# Fitting a helical minibinder to Maribacter BamD

The surface this binder covers on BamD, an outer membrane protein assembly factor from Maribacter, is a helical face rich in aromatic and small side chains, together with the loop that follows it. The 64-residue binder lays two helices across it.

Target sequence, possibly a single domain: MRQFFVLGVLLVVFQSCSEYQKVLKKDDVKAKYDMAEKLYNEEDYKRANRLFEQIAPKYVGKPQGERVMFFLADSYFERGDYNMAGYQFERFIKSYPKSDKLAEASFIGAKSYYELSPRYSLDRDRHG

Starting binder: QRLSELIEEIEEFLEKFEKRLRREAEDPDLSEEEKEFLEKMMIYAEILMKVKDELKKKKEEEEQ

Backbone model:
Amino acid sequence: MRQFFVLGVLLVVFQSCSEYQKVLKKDDVKAKYDMAEKLYNEEDYKRANRLFEQIAPKYVGKPQGERVMFFLADSYFERGDYNMAGYQFERFIKSYPKSDKLAEASFIGAKSYYELSPRYSLDRDRHG
Amino acid sequence: QRLSELIEEIEEFLEKFEKRLRREAEDPDLSEEEKEFLEKMMIYAEILMKVKDELKKKKEEEEQ
Repeated sequence: MRQFFVLGVLLVVFQSCSEYQKVLKKDDVKAKYDMAEKLYNEEDYKRANRLFEQIAPKYVGKPQGERVMFFLADSYFERGDYNMAGYQFERFIKSYPKSDKLAEASFIGAKSYYELSPRYSLDRDRHG
Repeated sequence: QRLSELIEEIEEFLEKFEKRLRREAEDPDLSEEEKEFLEKMMIYAEILMKVKDELKKKKEEEEQ
């Protein structure tokens, strides 16, 4: 019983890995965008983030550029890369100062840096 | 309603954020890396204050 379940899970994992690797290597911005959005909605932020990294430069000046840039930044935040999340949200705010997402971007960017606050004063106390 | 909730969340966070900034800025032995990090936090605090003010103005306009 458990061996059939494990084998079934392995087959699904291999198929997903193969499809992701094909899209990752393919020079097809729409396919990358569609898969990145799907992965993001499935909360696979690491894989979504990788695809958004590839396509974000190609969306500069296009209608979906704001959306892609926001999802790039948020995928860093959701995967716990607060340094990069804070940096990318700063870029979003500068690039899209009239965005309907400006308040959200500012808030998440601030939360990213709040998580990374310096701990020098605590370390200094330990050097007694 | 949603706008009011967002404004309140931002205000509550700003209070915590500014309190922590003040505490960190009083440390005289910050490294250059820590100073740069503190500067980024100050920039975000300023941005959030402006965003909060703009959201309050938007809320007032929607109520008219």

All structures and binding effects here are computed predictions, not measurements. Each trial modifies the baseline, meaning the best design so far. Every residue mentioned with a number above 64 belongs to the target, and the rest belong to the binder.

## 1. L6F

Here's the takeaway for L6F: predicted binding improves. Leu6, on the binder's first helix, rests against the target's Phe107. Phe6 keeps that contact and also reaches Ala103, so the larger ring probably buries more nonpolar surface. This replacement enters the baseline.

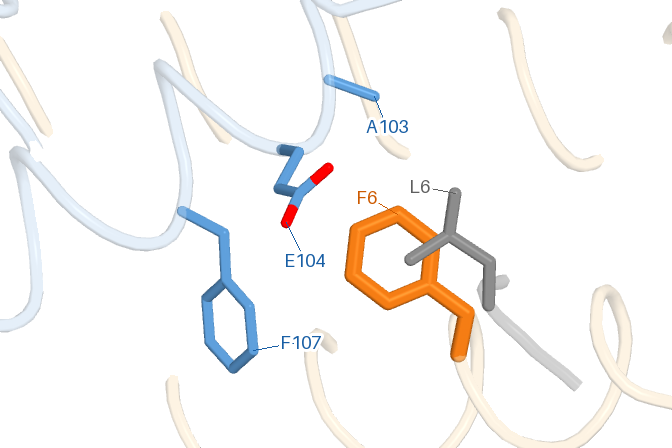
L6F beside Ala103, Glu104 and Phe107, with the old side chain gray, the new one orange and target residues blue. Only one of the repeated predictions is pictured each time, with dashes for its possible hydrogen bonds; the text goes by what most predictions agree on, which may be fewer bonds.

## 2. R23Q and A45Y

With R23Q on the first helix and A45Y on the second, modelled binding improves. Neither position touches the target consistently, before or after, although the binder's Met41 now meets Tyr113. The contacts offer no clear explanation, and neither replacement can be credited alone. Both are carried forward.

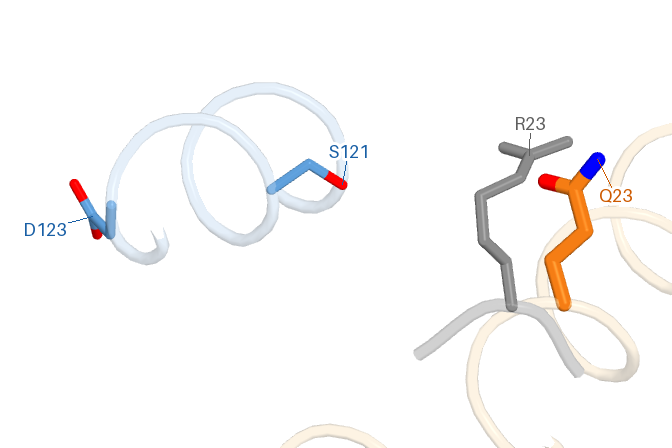
R23Q with the target's Ser121 and Asp123.

## 3. Y44F

Y44F leaves the binder about as sticky as before in the prediction. Tyr44, on the second helix, hydrogen-bonds to the target backbone at Gly86 and Glu90. Phenylalanine lacks the hydroxyl for this, but still lies against Glu90, Gly109, Ala110 and Tyr113, and adds Phe89 and Ile93. The extra packing may offset the lost bonds. Tyr44 stays.

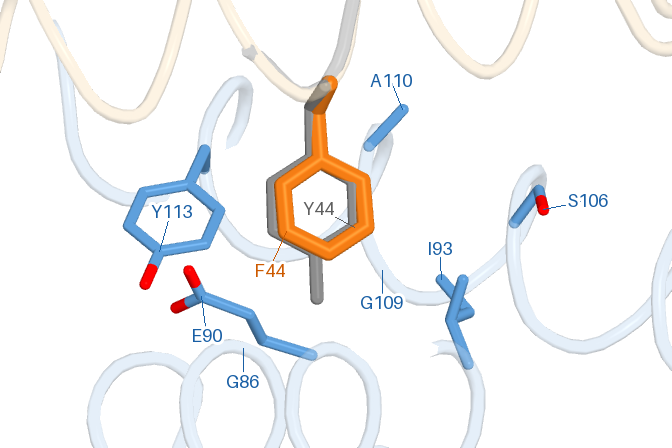
Y44F among target residues including Gly86, Glu90, Ile93 and Tyr113.

## 4. D29N and E34A

With D29N and E34A present, the binder's grip is expected to hold roughly steady. Asp29 in the connecting loop and Glu34 on the second helix have no lasting target contact in this baseline, nor do their replacements. Their charges appear to matter little, and the baseline stands.

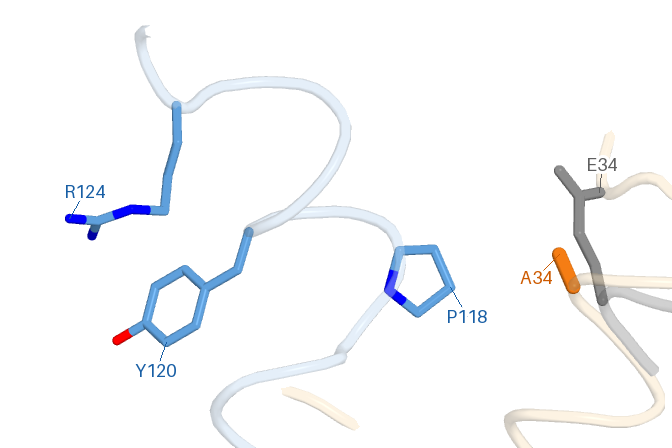
E34A with the target's Pro118, Tyr120 and Arg124.

## 5. F6E

Predicted affinity after F6E: reduced. Glutamate gives up the ring's contact with Phe107 and only grazes Ala103. A charged carboxylate is probably a poor cover for this nonpolar patch, which fits the preference for phenylalanine over leucine. Phe6 stays.

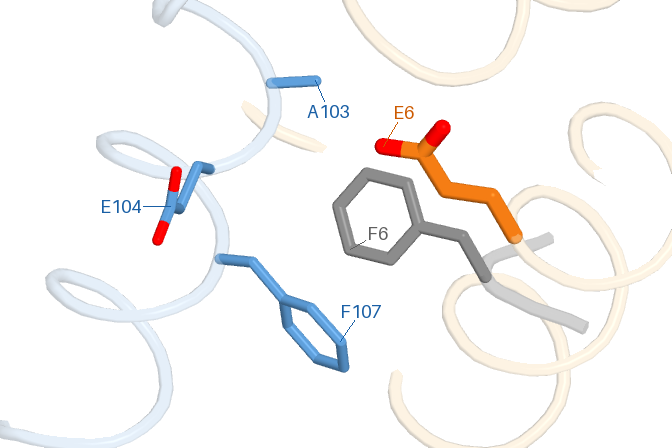
F6E beside the target's Ala103, Glu104 and Phe107.

## 6. F17V and L30E

Relative to the baseline, F17V with L30E is predicted to bind about the same. Phe17, on the first helix, lies against Ala110 and Tyr114, whereas the shorter valine just brushes Tyr114. Loop position 30 has no regular contact either way. Arg20 and Tyr44 lose hydrogen bonds, but new contacts with the target's Arg119 and Tyr120 may compensate. Neither replacement is kept.

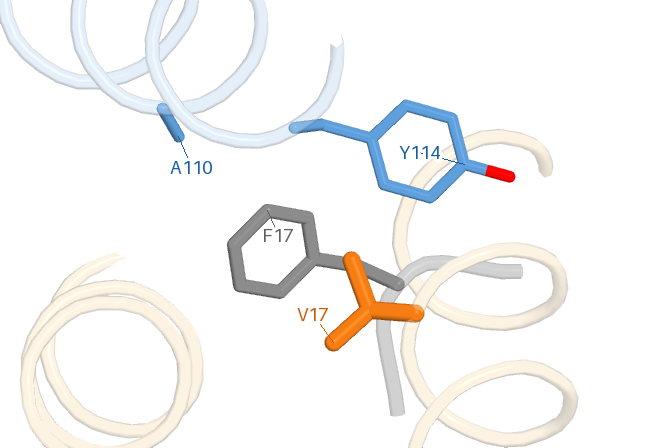
F17V with the target's Ala110 and Tyr114.

## 7. F13Y

The takeaway for F13Y: predicted binding deteriorates sharply. Phe13, on the first helix, nestles among Phe107, Ala110, Lys111 and Tyr114. Tyrosine loses Ala110 while keeping the others. Its hydroxyl may be too bulky or too costly to bury there, keeping the ring from settling. Phe13 remains.

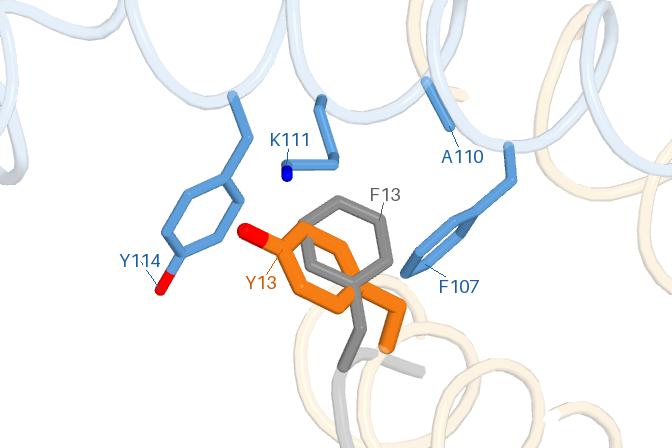
F13Y among the target's Phe107, Ala110, Lys111 and Tyr114.

## 8. V51L

For V51L, the computed consequence is weaker binding. Val51, on the second helix, sits against Ala103. Leucine meets Leu102 instead, and the binder's Leu55 also loses Ala103. The longer side chain seems to disturb a close fit, so valine stays.

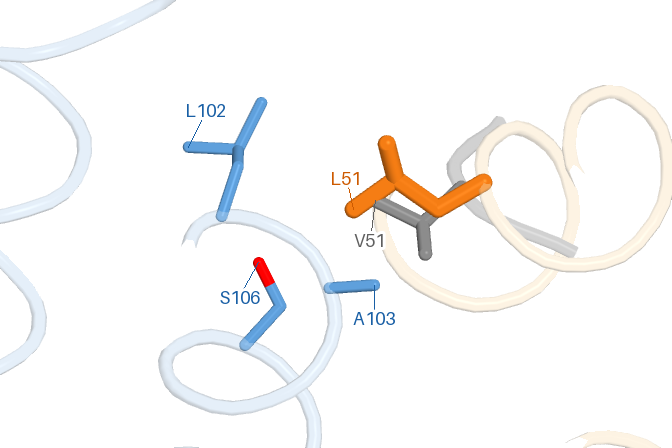
V51L with the target's Leu102, Ala103 and Ser106.

## 9. E34R and I47L

E34R and I47L, both on the second helix, make the modelled binder no stickier and no less sticky to speak of. Arg34 only skims Tyr120, where Glu34 has no stable partner. Leu47 preserves isoleucine's contact with Ile93 and adds Ser106, suggesting that either hydrophobic shape fits. Neither is adopted.

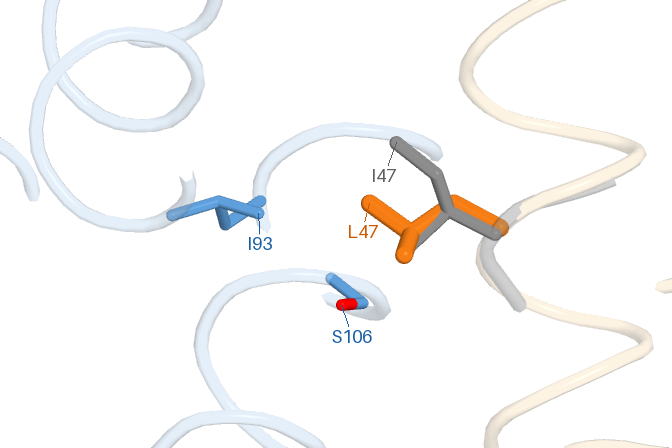
I47L with the target's Ile93 and Ser106.

## 10. E24Q

Provided E24Q is present, the predicted grip stays much as it is. Glu24, on the first helix, leans on Tyr120, while glutamine lightly touches Ser117 and Pro118. The binder's Arg20 also comes near the like-charged Arg119. The negative charge at position 24 seems dispensable, but the baseline is unchanged.

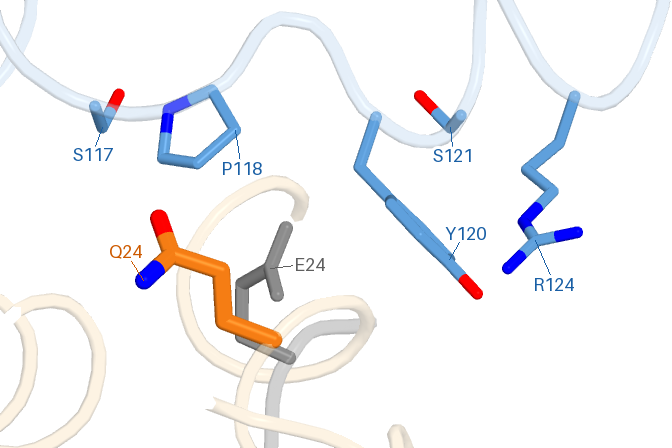
E24Q near target residues including Ser117, Pro118 and Tyr120.

## 11. D27N

Computed affinity after D27N: essentially unchanged. Asp27, in the loop, forms a salt bridge with Arg124 in the starting design but has no dependable contact in this baseline. Asparagine finds none either, which may be why neutralizing it matters so little. Asp27 stays.

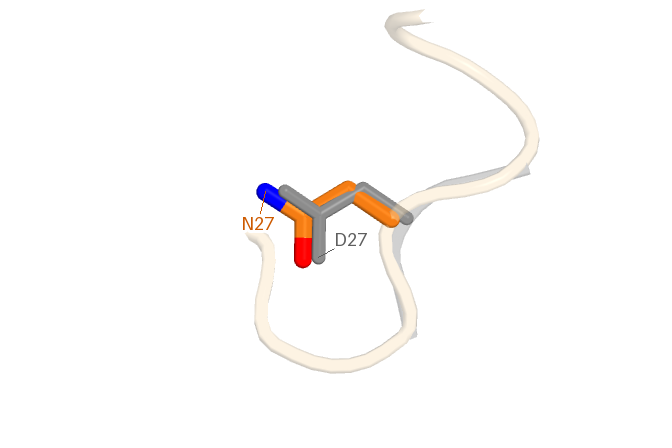
D27N with the old binder laid onto the new pose and no target residue close enough to draw.

## 12. L48F

Against the baseline, L48F is predicted to bind far worse. On the second helix, Leu48 and Phe48 both press on Ser106 and Phe107, so the contacts alone don't explain the drop. Plausibly the rigid ring crowds a space that leucine already fills. Leu48 is retained.

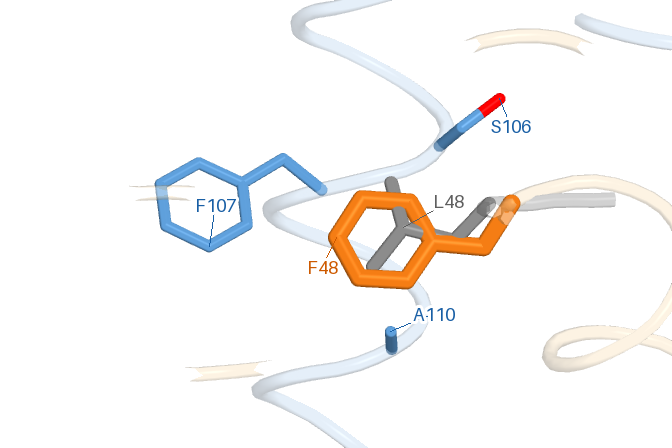
L48F with the target's Ser106, Phe107 and Ala110.

## 13. E24M and Y44K

Here's the takeaway for E24M with Y44K: predicted binding improves. Met24 keeps Tyr120 and adds Pro118, ring surfaces that suit a flexible nonpolar chain. The binder's Arg20 also gains packing and a backbone hydrogen bond at Pro118, despite nearing Arg119.

Lys44 gives up tyrosine's backbone hydrogen bonds and its contact with Gly109 and Ala110. It still lies along Tyr113 and takes over the salt bridge to Glu90 from Lys40. Either replacement could be responsible for the gain, and both enter the baseline.

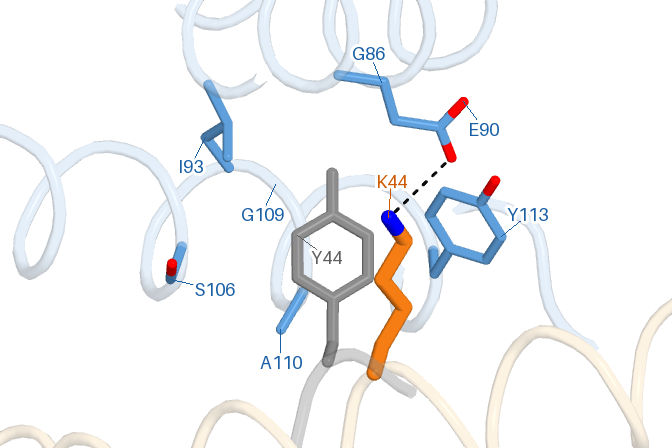
Y44K among target residues including Glu90, Ala110 and Tyr113.

## 14. F13L and F37V

When F13L and F37V come together, modelled binding roughly holds. Leu13 keeps phenylalanine's partners, including Ala110, which suggests that nonpolar fit matters more here than aromaticity. On the second helix, Val37 retains Leu116 and Ser117 but loses Tyr113. Lys40 regains its salt bridge to Glu90, so gains and losses may cancel. Neither replacement is kept.

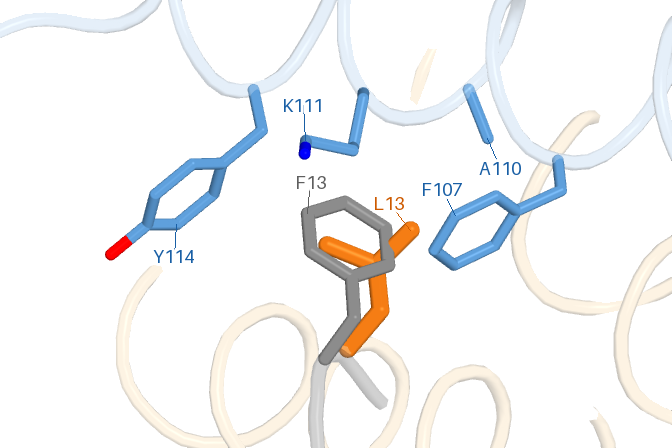
F13L among the target's Phe107, Ala110, Lys111 and Tyr114.

## 15. F13Q and R20M

F13Q and R20M render the binder much less sticky in the prediction. Polar Gln13 loses Ala110 and Tyr114. Arg20, on the first helix, hydrogen-bonds to Tyr114, Ser117 and the Pro118 backbone, whereas methionine merely rests on Tyr114 and Tyr120. New salt bridges from Asp27 and Glu34 to Arg119 do not rescue the design. Either replacement could be costly, and both are dropped.

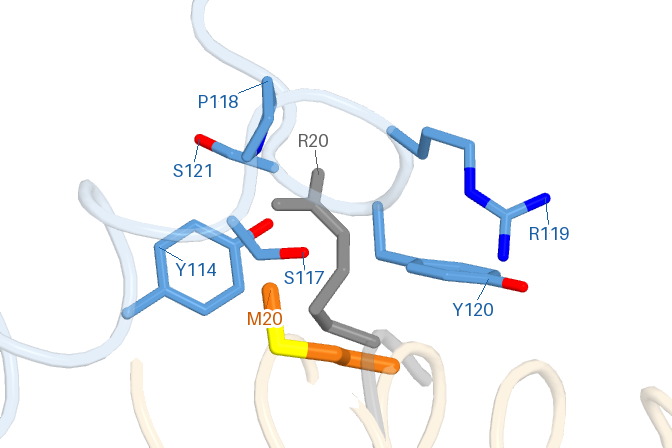
R20M with the target's Tyr114 and the loop from Ser117 to Ser121.

## 16. M41W

With M41W present, the binder's hold is expected to loosen greatly. Met41, on the second helix, touches Tyr113 and Ser117, but tryptophan keeps only Ser117. Phe17 also loses Tyr114, and Arg20 loses Pro118. The bulky indole probably displaces its neighbours, and new contacts with Ala110 and Tyr120 don't make up for it. Met41 stays.

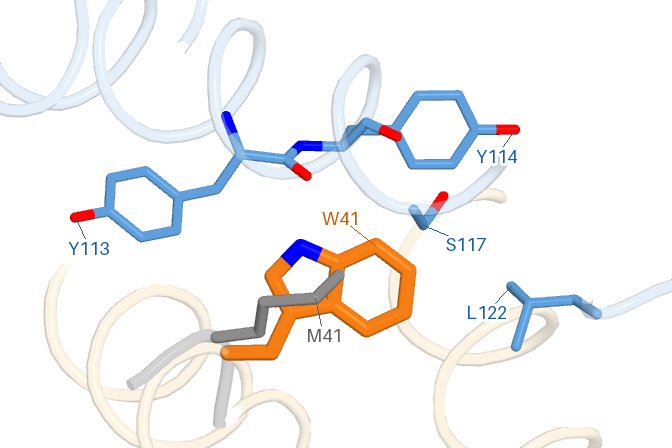
M41W with the target's Tyr113, Tyr114, Ser117 and Leu122.

## What this target wants

The best design comes from trial 13 and carries L6F, R23Q, E24M, Y44K and A45Y. It is predicted to bind far better than the start, with a confidently modelled interface.

Final binder: QRLSEFIEEIEEFLEKFEKRLRQMAEDPDLSEEEKEFLEKMMIKYEILMKVKDELKKKKEEEEQ

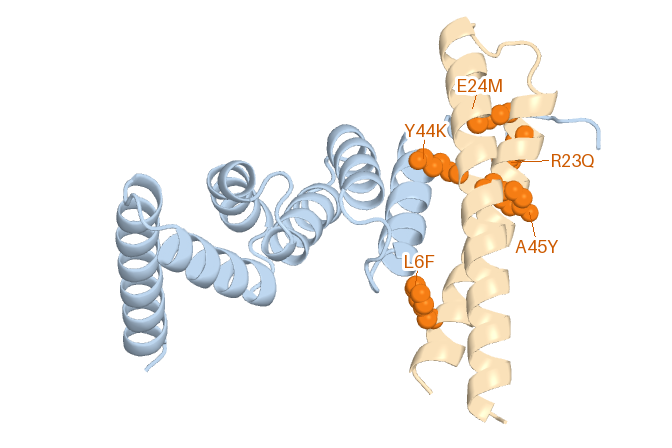
The final complex, with the target pale blue, the binder pale orange and side chains that differ from the start as orange spheres.

The predictions favor close nonpolar cover of the target helix running from Ala103 to Tyr114. That means phenylalanine at binder position 6, phenylalanine or possibly leucine at 13, leucine at 48, valine at 51 and methionine at 41.

Around that core, they favor keeping Arg20 to hydrogen-bond with Tyr114 and the following loop, and pairing Met24 on Pro118 and Tyr120 with Lys44 opposite Glu90. These preferences rest on combined replacements, as does the benefit of Gln23 with Tyr45. Positions 27, 29, 30 and 34 look tolerant of the changes tried.

The predictions argue against a negative charge at 6, polar groups at 13, and the larger side chains tried at 41, 48 and 51. Extra bulk appears useful at position 6, but where the fit is already close, the models favor leaving it alone.